# Side-chain edits in a minibinder against a barstar domain-containing protein

The target was a barstar (barnase inhibitor) domain-containing protein from Streptomyces diacarni.

Target sequence: MPSDSTETGIDLYALRTTEGFFGNESELATFHAPKAERLASPAHPPAPETLELRVLNSTGQPIAAYTIGSAKIVEEFRHGEGRVDLRVTGYLWDLPRARTEEIWSIWREDTTGHEPRVWARLDEEGRTAWLDAARLRAAWHYPLPATGSDEFIVEGAHVTDTAALYCALGEAMNGPGGYYGADLDALKDCLRGNFGPVAPFTLIWHNSRSGSDDALDLNQVGTPALRTRPTPWRRWDGC

Starting binder sequence: PRDYLPRALRPDPYRRRRRAARRASGNPYVEDEDGVKFLDLDLVPFSEDNARLPLRALGERFNVRVIFDDDDR

Modelled complex:
């Protein structure tokens, strides 16, 4: 039997764009959706208390959602032919980073999802937005079954900051755009299951020292404290 | 529904404040619910050596073998 919650999941509008949604720094937000397509004729105009703003890929399939609590469509201007301009208010559970809109656009353009390390072309702020998008996509598909290999290879060549570490880890564990935590607490939760791979497994970190081939890592005379790479030539000016 | 999601999939509105408090204390370690301390990678300069410590600690705790495949071992 369908529950009452399934009946409240009616698709109301197809949005082309949003204004004021991404980069919103307030939990109580107002945003605009110009030139939206109205999908349903409301048989009764309820005041829905919760809306989902679903992110669609290029084939129209939902891949993630933002939940908007106590949502109201406070204005609807009709253009004719089923087109409307909307003004929506509500409470944002997830504050959408401005850069996350860029990530969704990248994923909309890449429907195959096969290109690895796209996050590596982003700066640290972009990588942080990548992790937010990956988390939301993982939430849409949760729980992820444990399948496949018991060995996972993380390519370390681009891991230059903490955001990059989690981008690379999520991709190694769950494929391009995959998620396996965005901090140590989240990583710990992922290790407990339902995020794809489960222990026991082997995690192999290739090139954990960024592309150096020299023998300086063979010098073990110092204590094992924090070490910097001793060969600056491998960074080369401009190369 | 988001109410059924584990913490790893939810935003953490207090994380920034907890991290600021640890930064002010000068202690870069975070203690989890079980009393195990981990180096908080957001509180130290990033380096491969700093990343290895918490990864090894979590690996030992969760039965994950962590191998760092560097040149010339």
């Amino acid at each position: 039997m369908p529950s009452d919650s399934t009946e409240t999941g009616i698709d109301l509008y197809a949005l082309r764009t949003t204004e004021g949604f991404f980069g919103n720094e307030s939990e109580l937000a107002t945003f605009h959706a110009p030139k939206a397509e109205r999908l349903a004729s409301p048989a009764h105009p309820p005041a829905p208390e919760t809306l989902e703003l679903r992110v669609l890929n290029s084939t129209g399939q939902p891949i993630a959602a933002y939940t908007i609590g106590s949502a109201k469509i406070v204005e609807e201007f009709r253009h004719g032919e089923g087109r409307v301009d909307l003004r929506v208010t509500g409470y944002l559970w997830d504050l959408p980073r401005a850069r996350t809109e860029e990530i969704w656009s990248i994923w909309r353009e890449d429907t195959t999802g096969h290109e690895p390390r796209v996050w590596a072309r982003l700066d640290e702020e972009g990588r942080t937005a990548w992790l937010d998008a990956a988390r939301l996509r993982a939430a849409w598909h949760y729980p992820l079954p444990a399948t496949g290999s018991d060995e996972f290879i993380v390519e370390g060549a681009h891991v230059t900051d903490t955001a990059a570490l989690y981008c690379a880890l999520g991709e190694a564990m769950n494929g391009p755009g995959g998620y396996y935590g965005a901090d140590l607490d989240a990583l710990k939760d992922c290790l407990r299951g339902n995020f794809g791979p489960v222990a026991p497994f082997t995690l192999i970190w290739h090139n954990s020292r960024s592309g150096s081939d020299d023998a300086l890592d063979l010098n073990q005379v110092g204590t094992p404290a924090l070490r910097t790479r001793p060969t600056p030539w491998r960074r080369w000016d401009g190369c | 529904p988001r109410d059924y999601l584990p913490r790893a999939l939810r935003p953490d509105p207090y994380r920034r404040r907890r991290r600021a408090a640890r930064r002010a204390s000068g202690n870069p370690y975070v203690e989890d619910e079980d009393g195990v301390k981990f180096l908080d990678l957001d509180l130290v300069p990033f380096s491969e050596d700093n990343a290895r410590l918490p990864l090894r600690a979590l690996g030992e705790r969760f039965n994950v073998r962590v191998i760092f495949d560097d040149d010339d071992r």

All structures and binding outcomes described here were computed, with no experimental measurement behind them.

## 1. P11L+F62W+D72Y

The P11L+F62W+D72Y variant of the binder lost predicted affinity, so the starting sequence remained the working design. In the binder's second helix, F62 had rested against target K188, L191 and R192, whereas tryptophan missed R192. Binder loop residue 11 exchanged target W93 for R135, position 72 stayed unengaged, and the pose shifted. Either altered contact could have contributed.

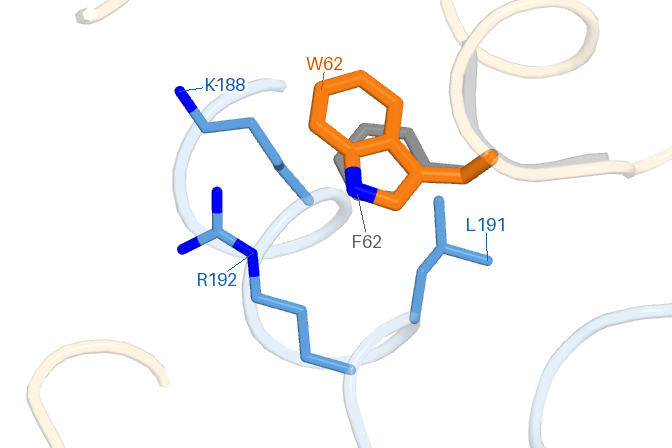
Binder edit F62W beside target K188, L191 and R192, with the old side chain gray, the new one orange and target residues blue. Throughout, dashed lines are the polar contacts of just the one model drawn; only those that persist from model to model count as bonds in the text.

## 2. N27E+D71E

The N27E+D71E variant showed essentially unchanged predicted binding and was not retained. Neither binder loop position had a lasting target contact before or after, which probably explained the tolerance.

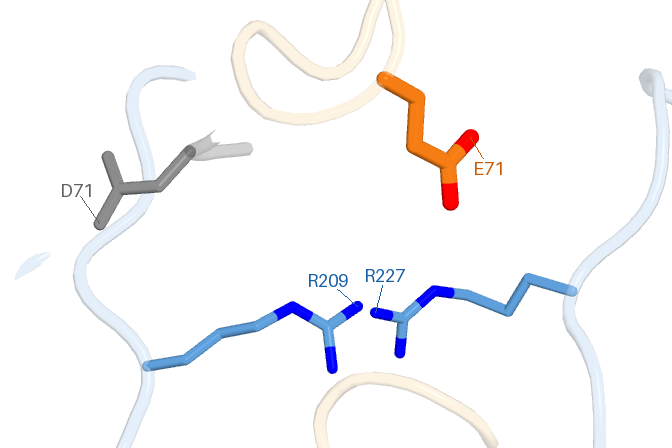
D71E near target R209 and R227, with the old binder superimposed on the new pose.

## 3. F46M+V66F

With F46M+V66F, the modelled association seemed to deteriorate, and both edits were dropped. Binder loop residue 46 kept the target's V159–T162 patch and added L165, while F66 in the binder's third strand pressed against target L203. However, binder D69 lost its backbone hydrogen bond to target W205, suggesting that added bulk disturbed the strand pairing.

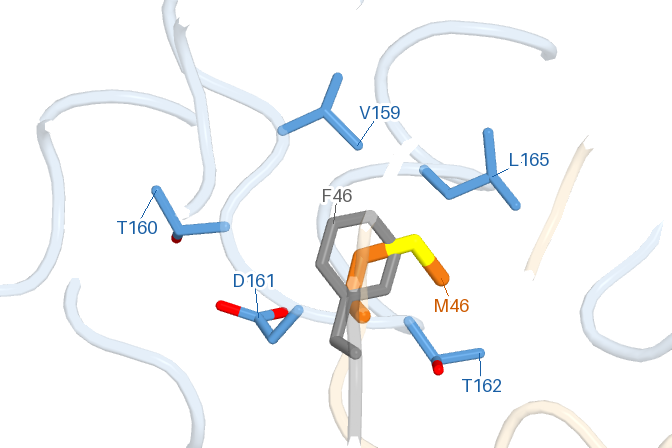
F46M against target V159–T162 and L165.

## 4. E48D+R61L+D70E

The computed binding call for E48D+R61L+D70E was a large loss, and the variant was discarded. In the binder's second helix, R61L removed a positive charge near target K188 and R192, but leucine found no partner. Binder positions 48 and 70 only grazed the target throughout. The pose shifted, bringing binder D42 near the like-charged target D183, though these contacts hardly explained so large a loss.

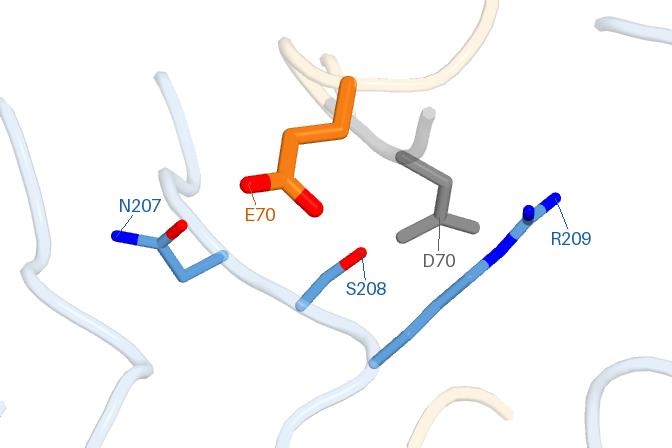
D70E beside target N207, S208 and R209.

## 5. P6V+A8K+R65K

Predicted binding after P6V+A8K+R65K deteriorated sharply, and the edits were not kept. In the binder's N-terminal loop, P6 had lain against target Y142 and F195, while A8 nestled among target A186, D189 and F195. In a different pose, both positions moved to the target's I10–L15 region, and binder K8 paired with target E49. Lysine was plausibly too large for the alanine site. Binder K65 preserved its strand's backbone bonds.

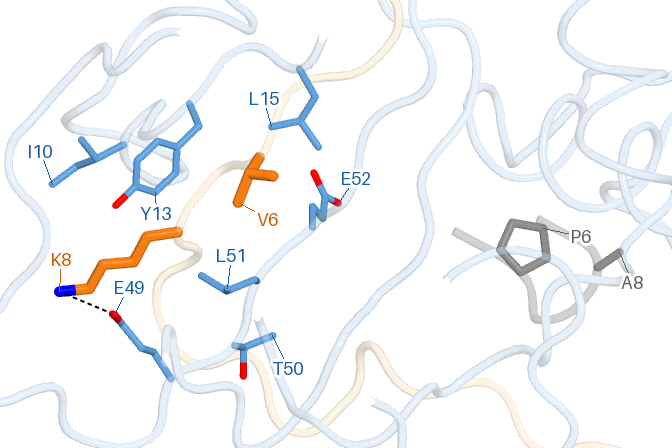
A8K and P6V near target I10, Y13, L15 and E49, with the old binder superimposed on the new pose.

## 6. L39M+D49E+F62L

Engineered into the working design, L39M+D49E+F62L loosened predicted binding and was set aside. Leucine at binder position 62 reached target L191 but no longer K188 or R192. Binder residue 39, in the second strand, still only brushed target L184, and helical position 49 remained free. Losing a ring that could lie along the long basic side chains was a likely cause.

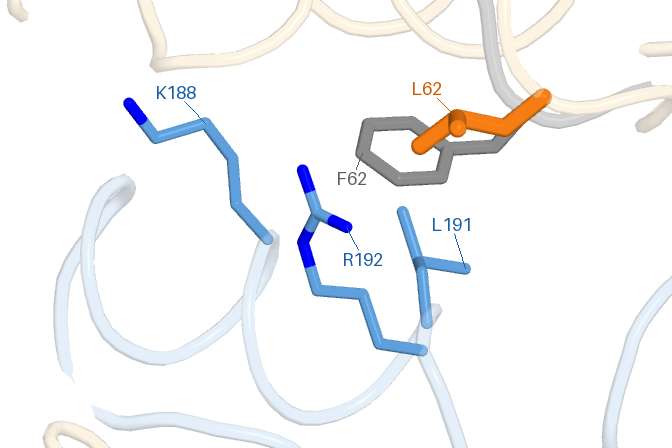
F62L beside target K188, L191 and R192.

## 7. L5H+R7T+L39V

The L5H+R7T+L39V variant lost computed affinity and was not carried forward. Binder loop residue T7 gained contact with target D185 and D189, including a hydrogen bond from its backbone to D189. Yet the pose shifted, and binder position 5 drifted from the fringe of target A139 and Y142 toward W93, while position 39 stayed marginal. The local contacts offered no clear explanation.

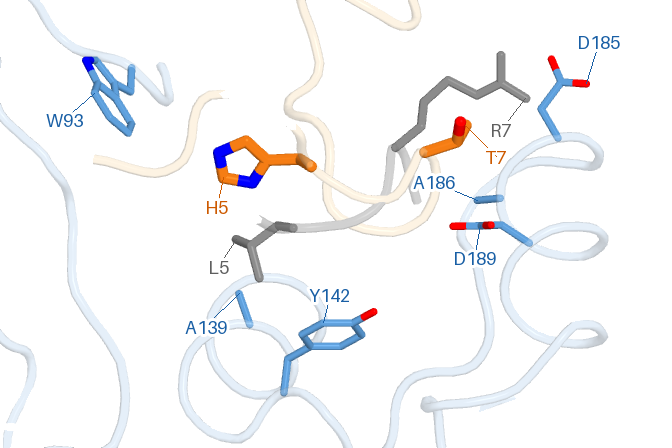
R7T and L5H with target W93, A139, Y142, D185 and D189.

## 8. A8G+D32M+F62A

The A8G+D32M+F62A variant showed reduced predicted binding and was rejected. In a shifted pose, binder G8 kept its backbone hydrogen bonds to target Y179 and D189 but lost the packing that alanine's methyl group supplied. D32M, in the binder's first strand, removed a salt bridge to target K188, and binder A62 touched only target L191. Every edit removed an interaction, so none could be singled out.

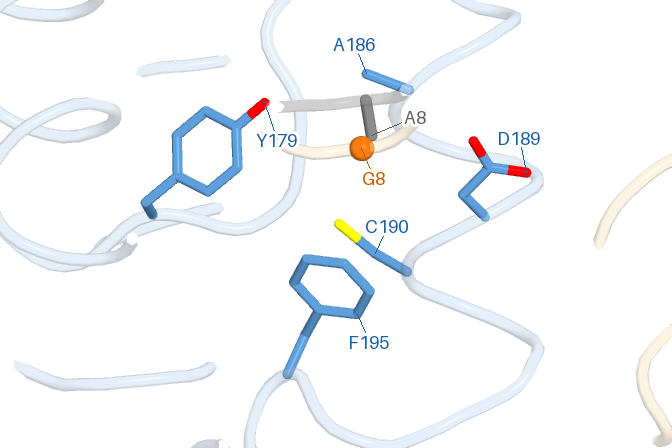
A8G among target Y179, A186, D189 and F195.

## 9. R2P+R7P+P13R

With R2P+R7P+P13R, the modelled association seemed to improve, and this variant became the working design. In the binder's first helix, P13 had been unengaged, whereas arginine formed a salt bridge with target E27 and hydrogen bonds to target Y91 and the W93 backbone. In the binder's loop, P7 settled against target D189, while R2P gave up target W93 and D94. The new contacts or a loop stiffened by proline could have been responsible.

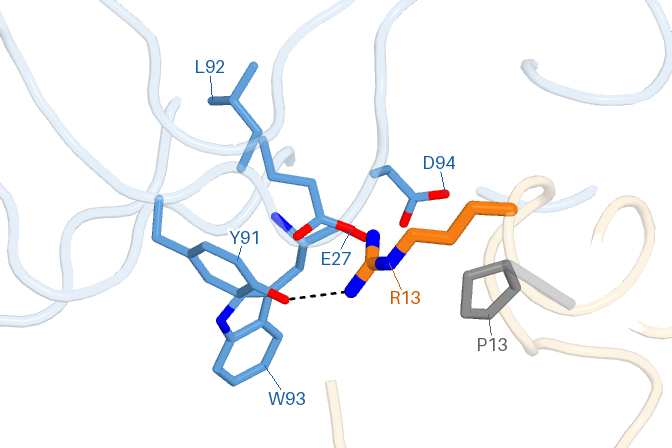
P13R beside target E27 and Y91–D94.

## 10. D12W+D40L+F62M

The computed binding call for D12W+D40L+F62M was a large loss, leaving the working design unchanged. In the binder's first helix, D12W traded a salt bridge with target R97 for packing against target L95, R97 and D132. Binder M62 lost target R192. In a binder loop, residue 40 left the edge of target L184, and its neighbour L41 lost a backbone hydrogen bond to target T162. The pose shifted, and the added packing apparently could not compensate.

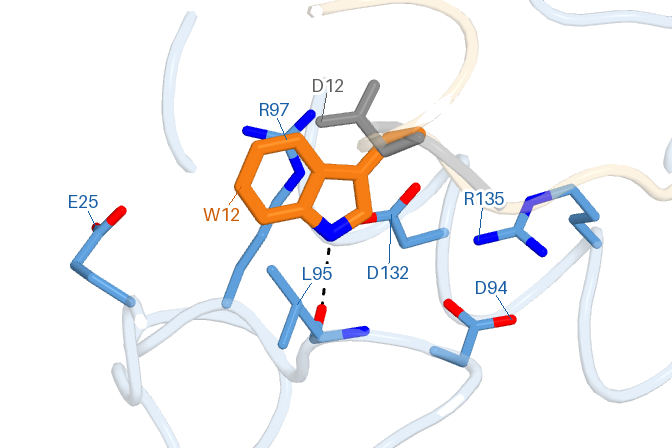
D12W among target L95, R97 and D132.

## 11. P1Y+L55V+I67M

Predicted binding after P1Y+L55V+I67M deteriorated greatly, and the variant was dropped. The binder's first residue lost target W93, while its helical V55 still met target W205. Binder M67 kept its backbone pairing but lost target I204, and binder D69 lost its backbone bond to target N207. Beta-branched isoleucine favors extended strands, so its replacement may have frayed this edge.

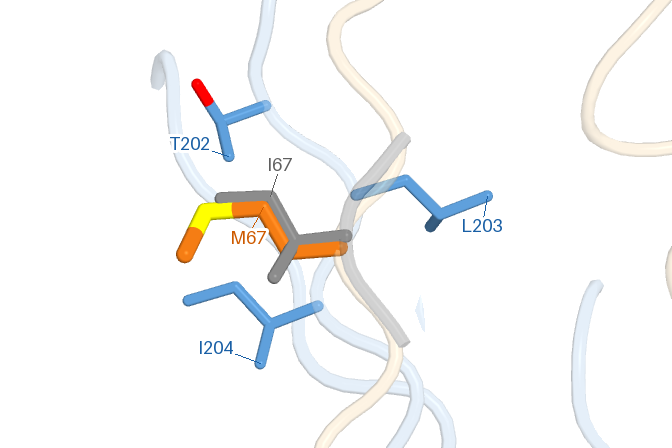
I67M beside target T202, L203 and I204.

## 12. Y4D+P54L

Introduced into the working design, Y4D+P54L tightened predicted binding, and both edits were carried forward. Binder loop position 4 remained unengaged, and L54 in the second helix only skimmed target Y166 and L184, although proline had rested on L184. Elsewhere, binder R15, D40 and R52 gained target D132, L184 and S208, respectively, as other contacts lapsed. The benefit was probably indirect, perhaps because removing proline relaxed the helix.

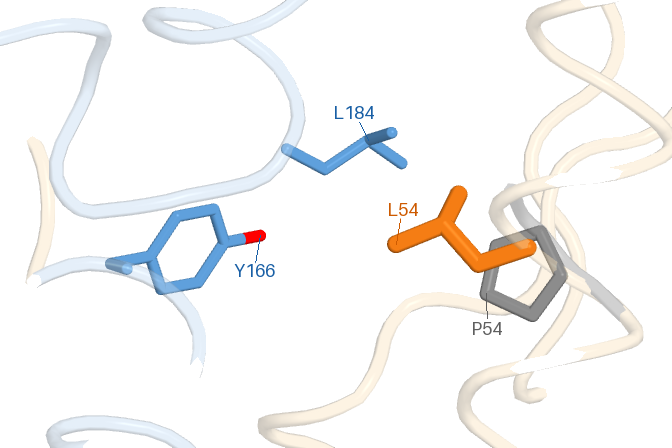
P54L near target Y166 and L184.

## 13. A24P+D71E

The A24P+D71E variant lost predicted affinity and was discarded. Neither binder position engaged the target before or after. Since D71E had been tolerated in variant 2, the likelier cause was A24P, which placed a residue unable to donate a backbone hydrogen bond in the binder's first helix.

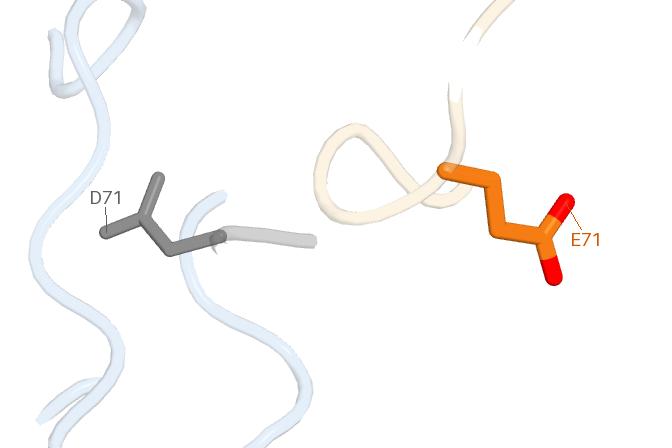
D71E with the old binder superimposed on the new pose and no target residue near enough to draw.

## 14. D12R+F38L

The D12R+F38L variant showed comparable computed binding and was not adopted. Reversing the charge at binder position 12 replaced a salt bridge to target R97 with one to D183, possibly an even exchange. In the binder's second strand, leucine preserved the contacts of F38 with target L184 and K188, suggesting that the ring was dispensable.

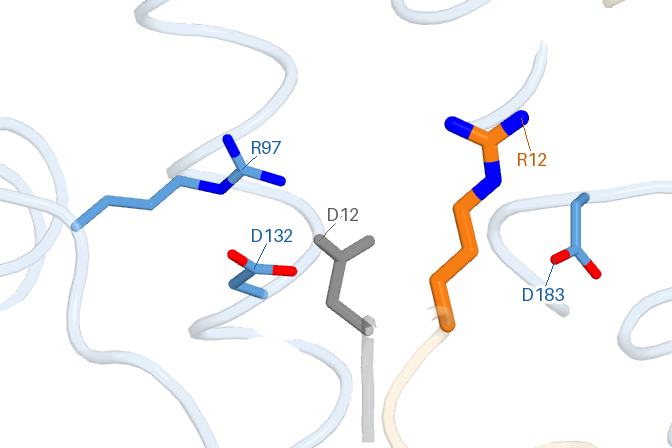
D12R with target R97, D132 and D183.

## 15. R13E+R17K+L55V

With R13E+R17K+L55V, the modelled association seemed to hold, and the working design stood. Binder residue 13 lost target E27, L92 and W93 and leaned on L95 instead, so its salt bridge appeared inessential, although new contacts around target S208 may have compensated. Binder helix position 17 stayed free, and V55 kept target W205. This tolerance of L55V pointed toward P1Y or I67M in variant 11.

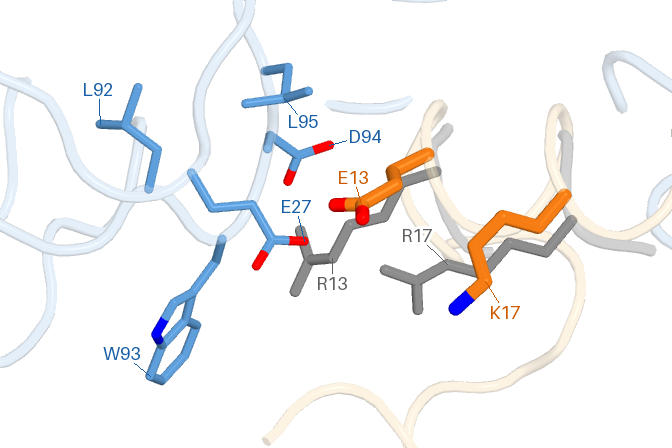
R13E and R17K with target E27 and L92–L95.

## 16. R13Y+F46L+E48K

The predicted binding call for R13Y+F46L+E48K was a loss, and the edits were rejected. Binder Y13 found no stable partner, nearby P11 left target W93 and D94, and binder L46 no longer reached target T162. Binder K48 added contacts with target W205, N207 and S208, which seemingly did not offset the losses in the other patches.

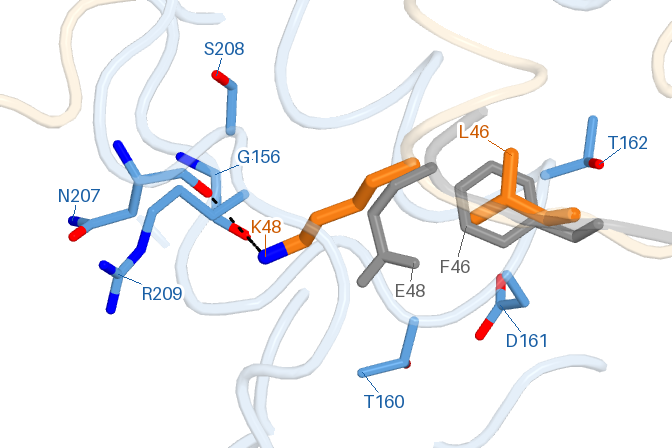
E48K and F46L with target T160–T162 and N207–R209.

## 17. R13V+R65I

Computed binding after R13V+R65I remained comparable, and neither edit was kept. Binder V13 lacked the salt bridge but still touched target E27 and W93, with a backbone bond to the latter. Binder I65 retained its pairing with target F201 and L203, as lysine had, consistent with a position that worked mainly through its backbone.

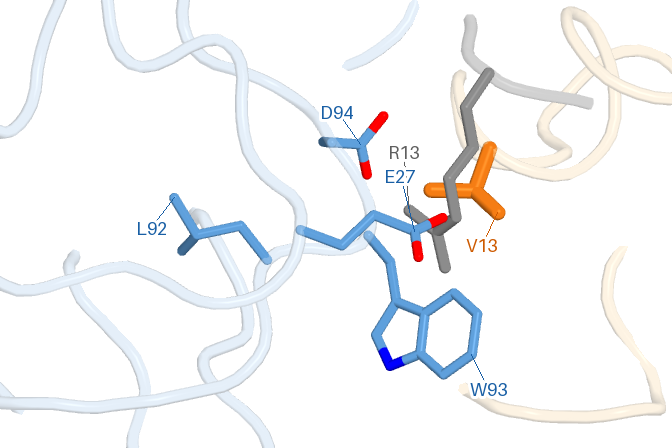
R13V beside target E27 and L92–D94.

## 18. A51M+F62W+D72E

Built into the working design, A51M+F62W+D72E preserved predicted binding and was not retained. In the binder's second helix, M51 reached target L165 and W205, where alanine had only grazed L165. Binder E72 was unengaged. Binder W62 lost target K188, added A199 and, unlike in variant 1, kept R192. That contact, or compensation from methionine, may have made tryptophan tolerable here.

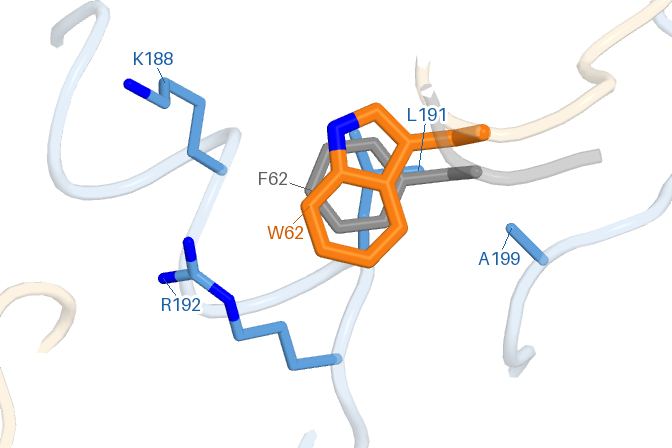
F62W among target K188, L191, R192 and A199.

## The final design and the target's preferences

The best design was variant 12, which carried R2P+Y4D+R7P+P13R+P54L and was predicted to bind far better than the start.

Final binder sequence: PPDDLPPALRPDRYRRRRRAARRASGNPYVEDEDGVKFLDLDLVPFSEDNARLLLRALGERFNVRVIFDDDDR

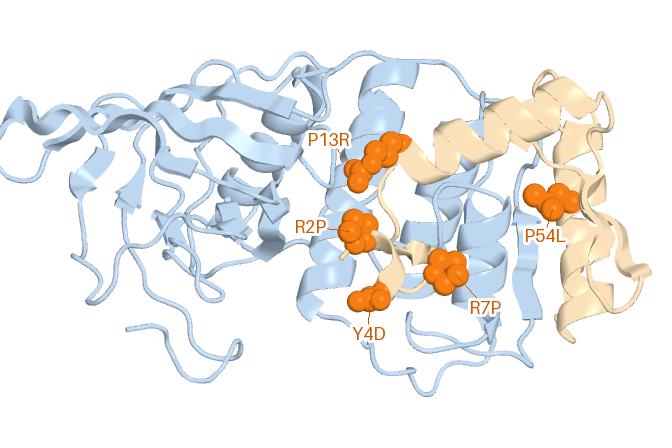
The final complex, with the target pale blue, the binder pale orange and side chains differing from the start as orange spheres.

Because edits always came in groups, preferences at single positions remained inferences. The predictions favored a proline-rich N-terminal binder loop, with P6, a small A8 and hydrophobic L9 fitted around target Y142, Y179, D189 and F195. In the binder's first helix, basic R15, R18 and R22 complemented target D132, D183 and D185, while position 13 accepted arginine, glutamate or valine.

Nonpolar binder side chains carried the middle of the interface: F46 on target V159–T162, phenylalanine or leucine at 38 on target L184, leucine or valine at 55 on target W205, and L58 on target L187 and L191. An aromatic residue was favored at binder position 62, where every replacement that lost target R192 accompanied weaker predicted binding. Binder residues 65, 67 and 69 paired through their backbones with target F201–N207, with isoleucine favored at 67 and latitude at 65.

The predictions argued against lysine or glycine at binder position 8, nonaromatic residues at 46 and 62, and proline at helical positions 24 and 54. Overall, they favored preserving the loop's fit, the helices and the strand pairing over adding contacts at their expense.